# Nanobody design review: a Ruminococcus excisionase-family protein

The nanobody covered a largely helical surface of its target, an excisionase-family DNA binding domain-containing protein from Ruminococcus. Leucines and aromatic side chains lay among lysines and acidic residues there. All structures were computed, and every statement about binding is a prediction drawn from a modelled interface, not a measurement.

Target sequence: MTEYEAYDKLFSKYPDVVTVKDVSEMLGLGIRNTYKLFSDGKLHSLNCCKKILVTKIEVINYVLQCAQQRGE

Starting nanobody: EVQLVESGGGLVKPGGSLRLSCAASGFPVSRVIMAWFRQAPGKEREFVSAITPTGDTAYADSVKGRFTISRDNAKNSLYLQMNSLRAEDTAVYYCAALVPVEYGGSFSMKAVWGQGTLVTVSS

Predicted structure:
Amino acid sequence: MTEYEAYDKLFSKYPDVVTVKDVSEMLGLGIRNTYKLFSDGKLHSLNCCKKILVTKIEVINYVLQCAQQRGE
Amino acid sequence: EVQLVESGGGLVKPGGSLRLSCAASGFPVSRVIMAWFRQAPGKEREFVSAITPTGDTAYADSVKGRFTISRDNAKNSLYLQMNSLRAEDTAVYYCAALVPVEYGGSFSMKAVWGQGTLVTVSS
Repeated sequence: MTEYEAYDKLFSKYPDVVTVKDVSEMLGLGIRNTYKLFSDGKLHSLNCCKKILVTKIEVINYVLQCAQQRGE
Repeated sequence: EVQLVESGGGLVKPGGSLRLSCAASGFPVSRVIMAWFRQAPGKEREFVSAITPTGDTAYADSVKGRFTISRDNAKNSLYLQMNSLRAEDTAVYYCAALVPVEYGGSFSMKAVWGQGTLVTVSS
């Protein structure tokens, strides 16, 4: 099982497109800090709606990216 | 200051059990994604298990049914119960947490790692 597949399973209850509230729960962040991930360019909102939406795939890739930054 | 300290590693015979502990400081374990990884000599680091703030868990296929991840919010600690141990489980086991950090007005998440605890499974 790849790390991606492990996290995909971990978040299986969430839909393929997630809201800021969903990301807040997934990452354990307050809603304000979750918005900062988008404003700071760490996550990118889909360009389809006035509400911030992001793919679950992007959130998982962010987690993997952060886990790989050992010792920095 | 954010710190993770693993303990509980040792020498154990095949079929035996060990419980690893990871004491966290500087953040509550209930608020972040936490995970166990392992690295055997000459191999890449391998995912073992993770737990989310909501209590959802995941396991690598190689350990599923044998290992159990858990946390104790009162002791601010993460655990890995390892049963039915095999020689292939021999590795240094690392605790990791994905914590929020703010630097220069910018916000991000960062992995914090412990020093590791050695588990040797041998006849």

Numbering is sequential along each chain, not by an antibody scheme. Initially, CDR2 lay against target Leu10, Phe11 and Lys13, while CDR3 reached from target Leu29 to Asp40 and onto the helix carrying Tyr62. Each design was made from and compared with the baseline, the best design up to that point.

## 1. Thr52Ser

With Thr52Ser, the binder was predicted to bind more tightly, and this became the baseline. In CDR2, threonine had touched target Leu10 and Phe11. Serine kept only Leu10, while binder Pro53 gained target Met26. Losing the methyl group may have let the loop settle closer.

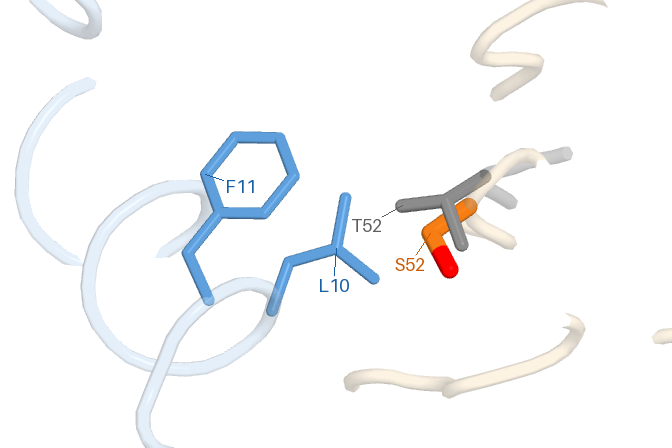
Thr52Ser beside target Leu10 and Phe11, with the old side chain gray, the new one orange and target residues blue. The close-ups each come from a single predicted structure, whose polar contacts are dashed; some don't hold up in repeat predictions, and the text doesn't count them.

## 2. Phe107Leu

The Phe107Leu variant brought no predicted gain or loss and was set aside. This CDR3 residue lost target Leu29 but still rested on Asn33, Lys36 and Leu37, with backbone hydrogen bonds to Asp40 and Lys42. The aromatic ring seemed dispensable.

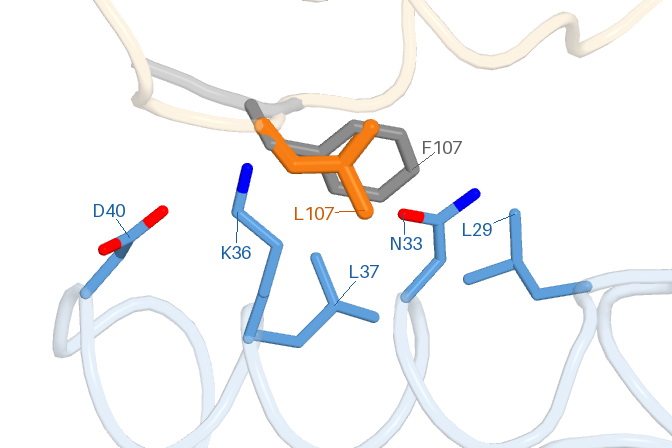
Phe107Leu with target Leu29, Asn33, Lys36, Leu37 and Asp40.

## 3. Met109Ile

In the presence of Met109Ile, modelled binding appeared unaffected, so methionine stayed. In CDR3, isoleucine preserved packing against target Leu29 and Tyr62 and added Cys66, but the backbone hydrogen bond to Tyr62 disappeared. These changes may have cancelled out.

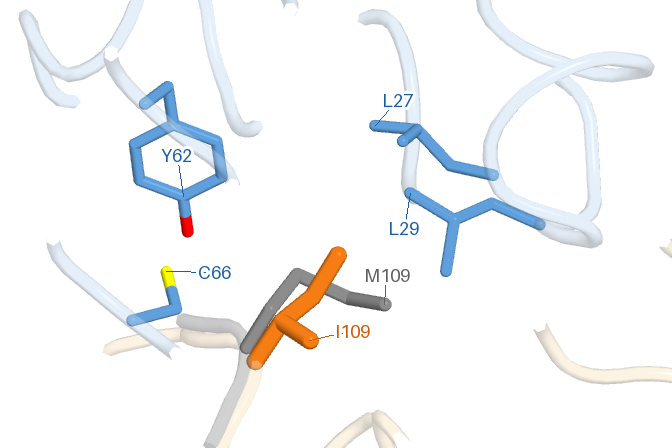
Met109Ile with target Leu27, Leu29, Tyr62 and Cys66.

## 4. Arg31Phe

With Arg31Phe in place, the target was predicted to be engaged about as well as by the baseline, which stood. Both side chains only grazed target Leu27 and Gly28, suggesting that this CDR1 position was too peripheral for charge or aromaticity to matter.

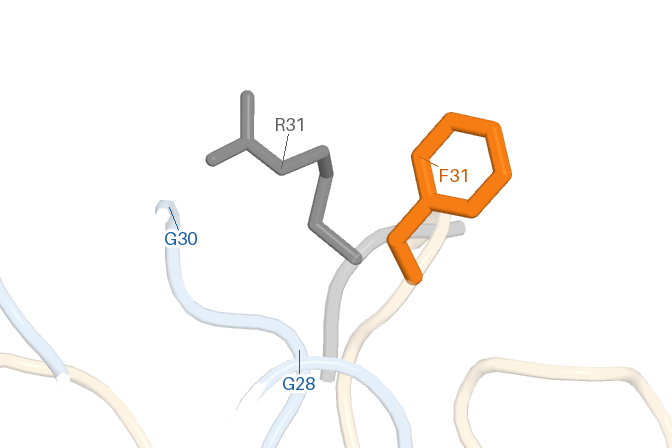
Arg31Phe near target Gly28 and Gly30.

## 5. Thr54Val

With Thr54Val, the binder was expected to bind about as tightly, and threonine was retained. Replacing the hydroxyl with a methyl exchanged a CDR2 hydrogen bond to target Lys13 for packing against Glu25, apparently an even trade.

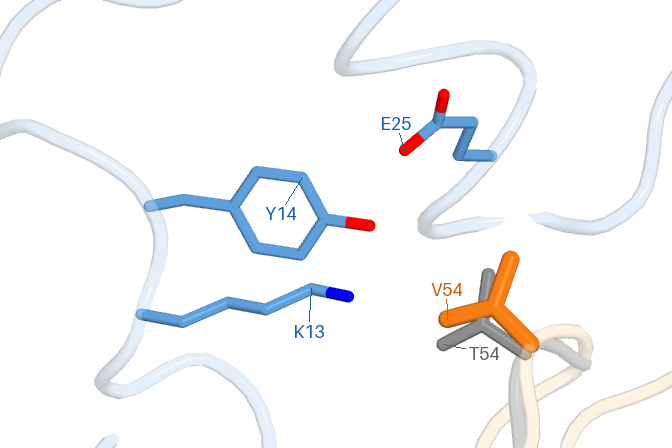
Thr54Val with target Lys13, Tyr14 and Glu25.

## 6. Pro53Asn + Phe107Arg

The Pro53Asn + Phe107Arg variant was predicted to bind far worse and was dropped. In CDR2, asparagine replaced proline's packing against target Met26 and Gly28 with a hydrogen bond to the Glu25 backbone. In CDR3, arginine hydrogen-bonded to target Asn33 but lost Leu29, Leu37 and the backbone bonds to Asp40 and Lys42. It also put positive charge beside target Lys36, whose salt bridge to binder Glu102 broke. Repulsion and lost nonpolar contact were plausible causes, though neither substitution was tested alone.

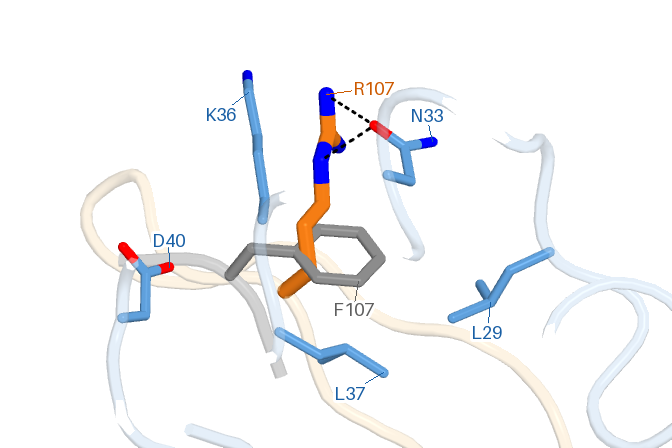
Phe107Arg with target Leu29, Asn33, Lys36, Leu37 and Asp40.

## 7. Ala111Met

In the presence of Ala111Met, computed binding was enhanced, and the substitution was carried forward. This CDR3 position touched target Ala67 before and after, while neighbouring binder Lys110 lost target Gly71 and Glu72. A longer side chain may have covered Ala67 more fully, but the contacts did not clearly explain the gain.

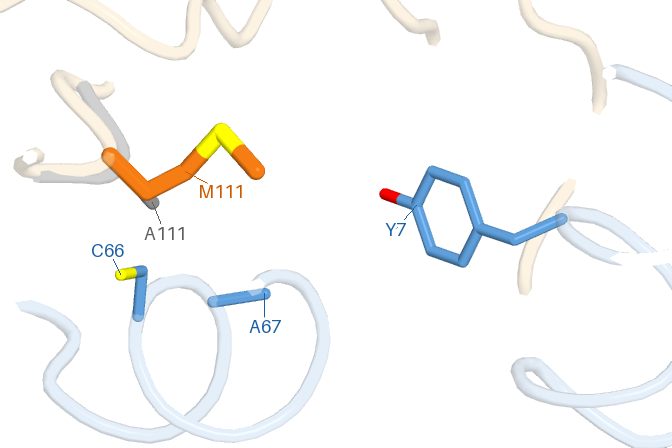
Ala111Met with target Tyr7, Cys66 and Ala67.

## 8. Arg31Lys + Ala58Val

With Arg31Lys + Ala58Val in place, predicted engagement was better than the baseline's, and both were kept. Lysine, like arginine, merely brushed target Leu27 and Gly28. In CDR2, alanine had touched only target Leu10, whereas valine also reached Ala6 and Lys9, although binder Ala50 lost its contact with Leu10. Broader coverage of this helix was the likelier explanation, but valine was not tested alone.

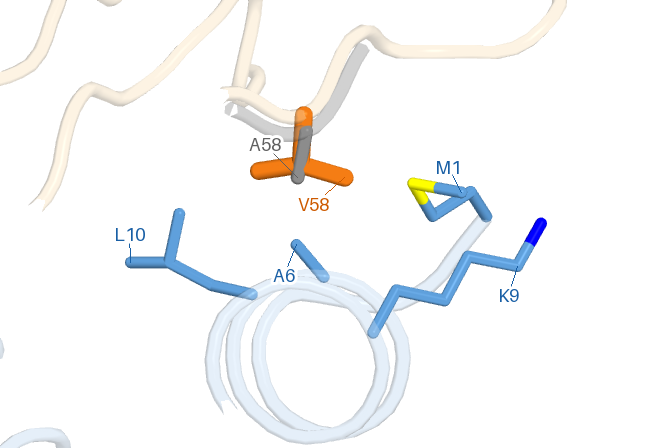
Ala58Val with target Met1, Ala6, Lys9 and Leu10.

## 9. Phe107Leu

With Phe107Leu on the updated baseline, the binder was predicted to bind about as tightly, so phenylalanine stayed. Leucine again gave up target Leu29. New hydrogen bonds, from the binder's Gly105 backbone to target Lys36 and from binder Ser106 to target Lys42, may have compensated.

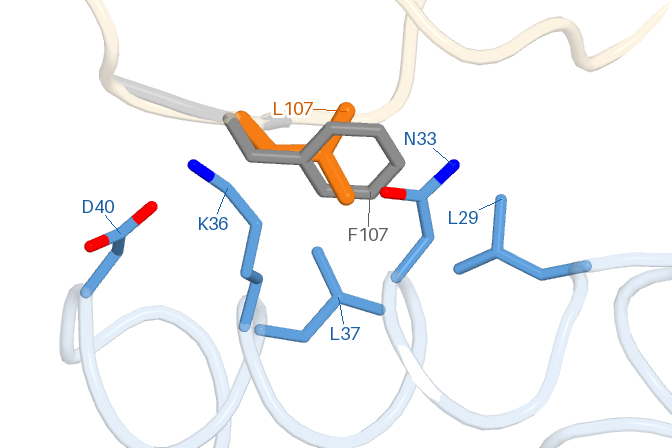
Phe107Leu among target Leu29, Asn33, Lys36, Leu37 and Asp40.

## 10. Ser52Asn

The Ser52Asn variant bound worse in the model and was discarded. Asparagine still touched target Leu10, but binder Pro53 lost target Met26 and Gly28, and the binder's framework Phe47 lost target Met1. The larger amide probably nudged CDR2 out of position.

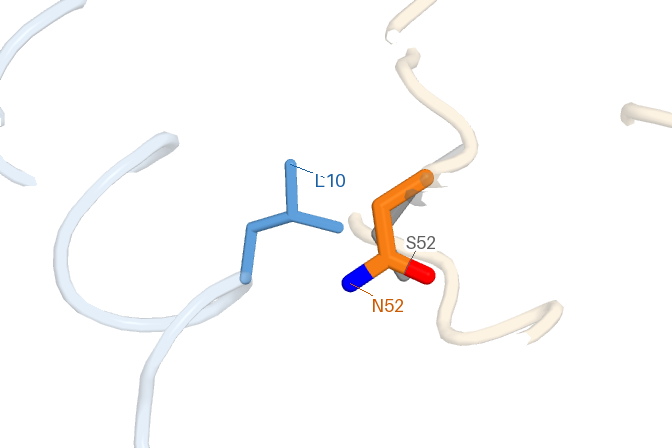
Ser52Asn beside target Leu10.

## 11. Val32Ala + Thr54Pro + Ser106Leu + Phe107Leu

In the presence of Val32Ala + Thr54Pro + Ser106Leu + Phe107Leu, predicted binding improved, and all four entered the baseline. In CDR1, position 32 lost a marginal contact with target Leu27. Proline stayed against target Glu25 without threonine's hydrogen bond to Lys13, possibly stiffening CDR2. Binder Leu106 packed against target Asp40, which serine had only skimmed, and binder Leu107 kept phenylalanine's contacts except target Leu29. The leucine at 107 had been neutral alone, so the gain probably involved the other substitutions, but none could be singled out.

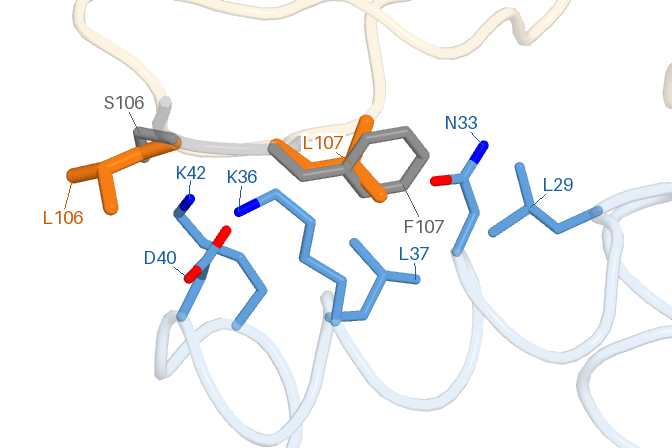
Phe107Leu and Ser106Leu with target Leu29, Asn33, Lys36, Leu37, Asp40 and Lys42.

## 12. Leu98Asp + Leu107Phe

With Leu98Asp + Leu107Phe in place, the target was predicted to be engaged worse than by the baseline, and neither was kept. Binder Leu98, in CDR3, had rested on target Val63 and Cys66, which aspartate hardly reached. Phenylalanine regained target Leu29. Since leucine and phenylalanine had been interchangeable at 107, a short, charged side chain facing a nonpolar patch was the likelier cause.

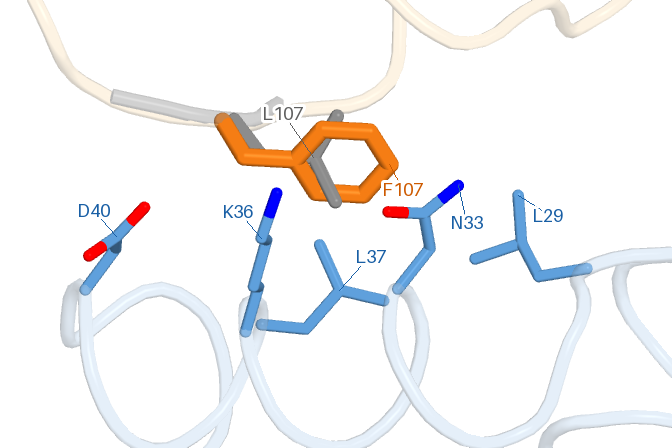
Leu107Phe with target Leu29, Asn33, Lys36, Leu37 and Asp40.

## 13. Leu106Tyr

With Leu106Tyr, the binder was computed to bind about as tightly, and leucine remained. Either CDR3 side chain lay against target Asp40, and the ring and hydroxyl found no new partner.

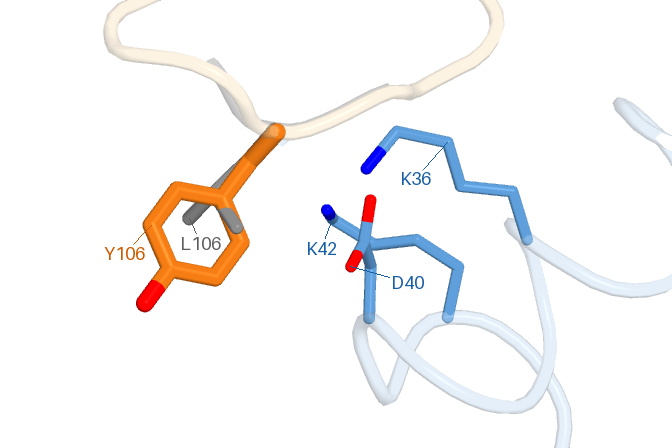
Leu106Tyr with target Lys36, Asp40 and Lys42.

## 14. Leu107Phe + Ser108Gly

The Leu107Phe + Ser108Gly variant showed neither gain nor loss in predicted binding, leaving the baseline unchanged. Phenylalanine recovered target Leu29, while glycine gave up serine's packing against target Lys42. Binder Gly105 also lost its backbone bond to target Lys36. These CDR3 effects may have been small or offsetting.

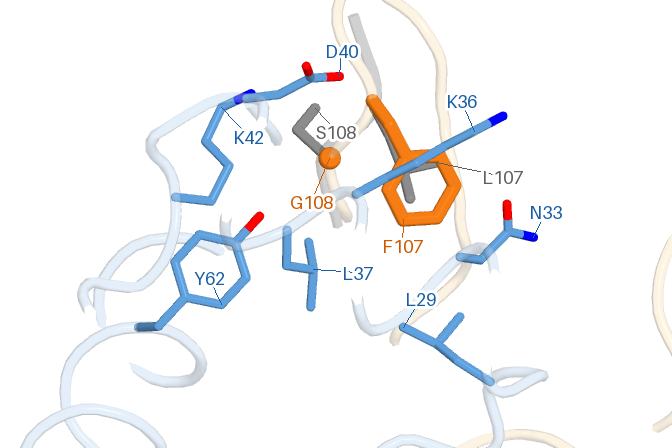
Leu107Phe and Ser108Gly with target Leu29, Asn33, Lys36, Leu37, Asp40, Lys42 and Tyr62.

## 15. Ser52Arg + Leu106Ile

In the presence of Ser52Arg + Leu106Ile, modelled binding was greatly diminished, and the pair was rejected. Isoleucine preserved the contact with target Asp40. Arginine kept target Leu10 and added Phe11 and a hydrogen bond to the Glu25 backbone, but brought positive charge near Lys13. Binder Pro53 lost target Met26, and binder Asp56 stopped packing against target Lys13. Crowding and repulsion in CDR2 seemed the likeliest causes, although arginine was not tested alone.

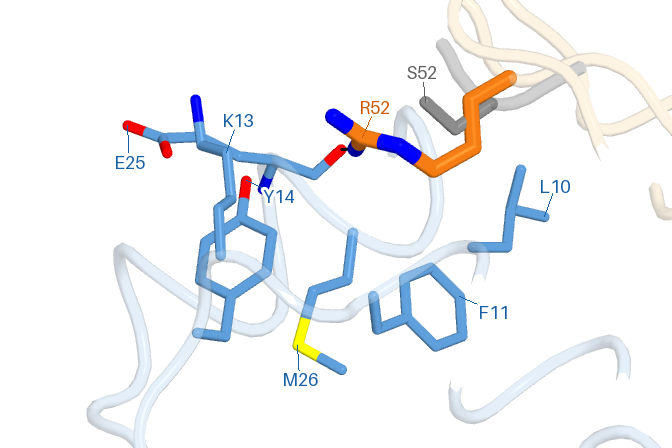
Ser52Arg with target Leu10, Phe11, Lys13, Tyr14, Glu25 and Met26.

## 16. Ile33Arg + Ser52Thr + Thr57His + Tyr59Asn

With Ile33Arg + Ser52Thr + Thr57His + Tyr59Asn in place, predicted engagement was far worse than the baseline's, and none was retained. The binder adopted a different pose. In CDR1, isoleucine had touched target Phe11, while arginine also reached Leu10 and hydrogen-bonded to Tyr14. In CDR2, position 52 lost target Leu10, and positions 57 and 59 lost their faint contacts with target Leu10 and Met1, respectively. A long, charged residue at 33 may have displaced CDR2, but the individual effects could not be separated.

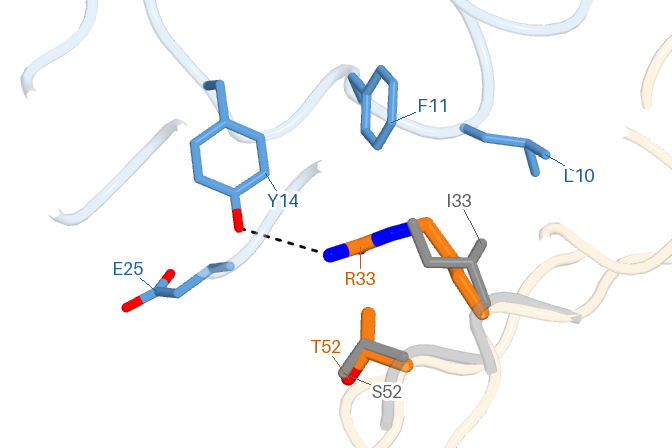
Ile33Arg and Ser52Thr with target Leu10, Phe11, Tyr14 and Glu25, the old binder superimposed on the new pose.

## 17. Met111Gln

With Met111Gln, the binder was predicted to bind about as tightly, and methionine stayed. Both CDR3 side chains contacted target Ala67. Given the earlier gain over alanine, length seemed to matter more here than hydrophobicity.

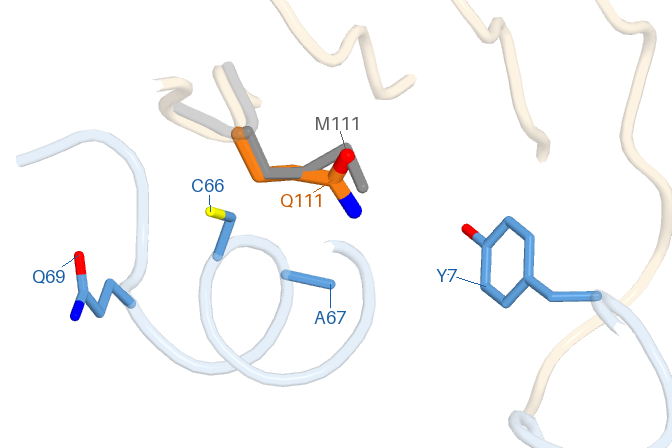
Met111Gln with target Tyr7, Cys66, Ala67 and Gln69.

## The final design and the target's preferences

Design 11 was the best overall, with a confidently modelled interface and far better predicted binding than the starting nanobody. It carried Arg31Lys + Val32Ala + Thr52Ser + Thr54Pro + Ala58Val + Ser106Leu + Phe107Leu + Ala111Met.

Final sequence: EVQLVESGGGLVKPGGSLRLSCAASGFPVSKAIMAWFRQAPGKEREFVSAISPPGDTVYADSVKGRFTISRDNAKNSLYLQMNSLRAEDTAVYYCAALVPVEYGGLLSMKMVWGQGTLVTVSS

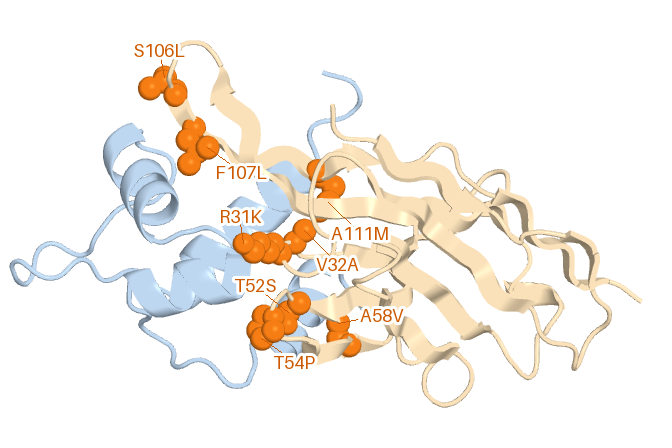
The final complex, with the target pale blue, the binder pale orange and side chains that differ from the start as orange spheres.

The predictions favored a compact CDR2 against the target's first helix. Serine at binder position 52, beside target Leu10, did better than threonine or asparagine. Around it, the best design placed binder Ile33 on target Phe11, binder Pro53 on target Met26 and Gly28, and binder Val58 across target Ala6, Lys9 and Leu10. Support for these three nonpolar residues came only from combined substitutions.

In CDR3, the predictions favored leucine at 98 against target Val63 and Cys66, and leucine or phenylalanine at 107 against target Lys36 and Leu37. Methionine or isoleucine served at 109 against target Tyr62, as did a long methionine or glutamine at 111 over target Ala67. Binder positions 31, 54 and 106 tolerated varied side chains.

The predictions argued against bulk at 52 and, on the less certain evidence of combined substitutions, against aspartate at 98 or arginine at 33, 52 or 107. Each of those designs put charge onto a nonpolar patch or beside target Lys13 or Lys36, and the arginines' new hydrogen bonds did not rescue predicted binding.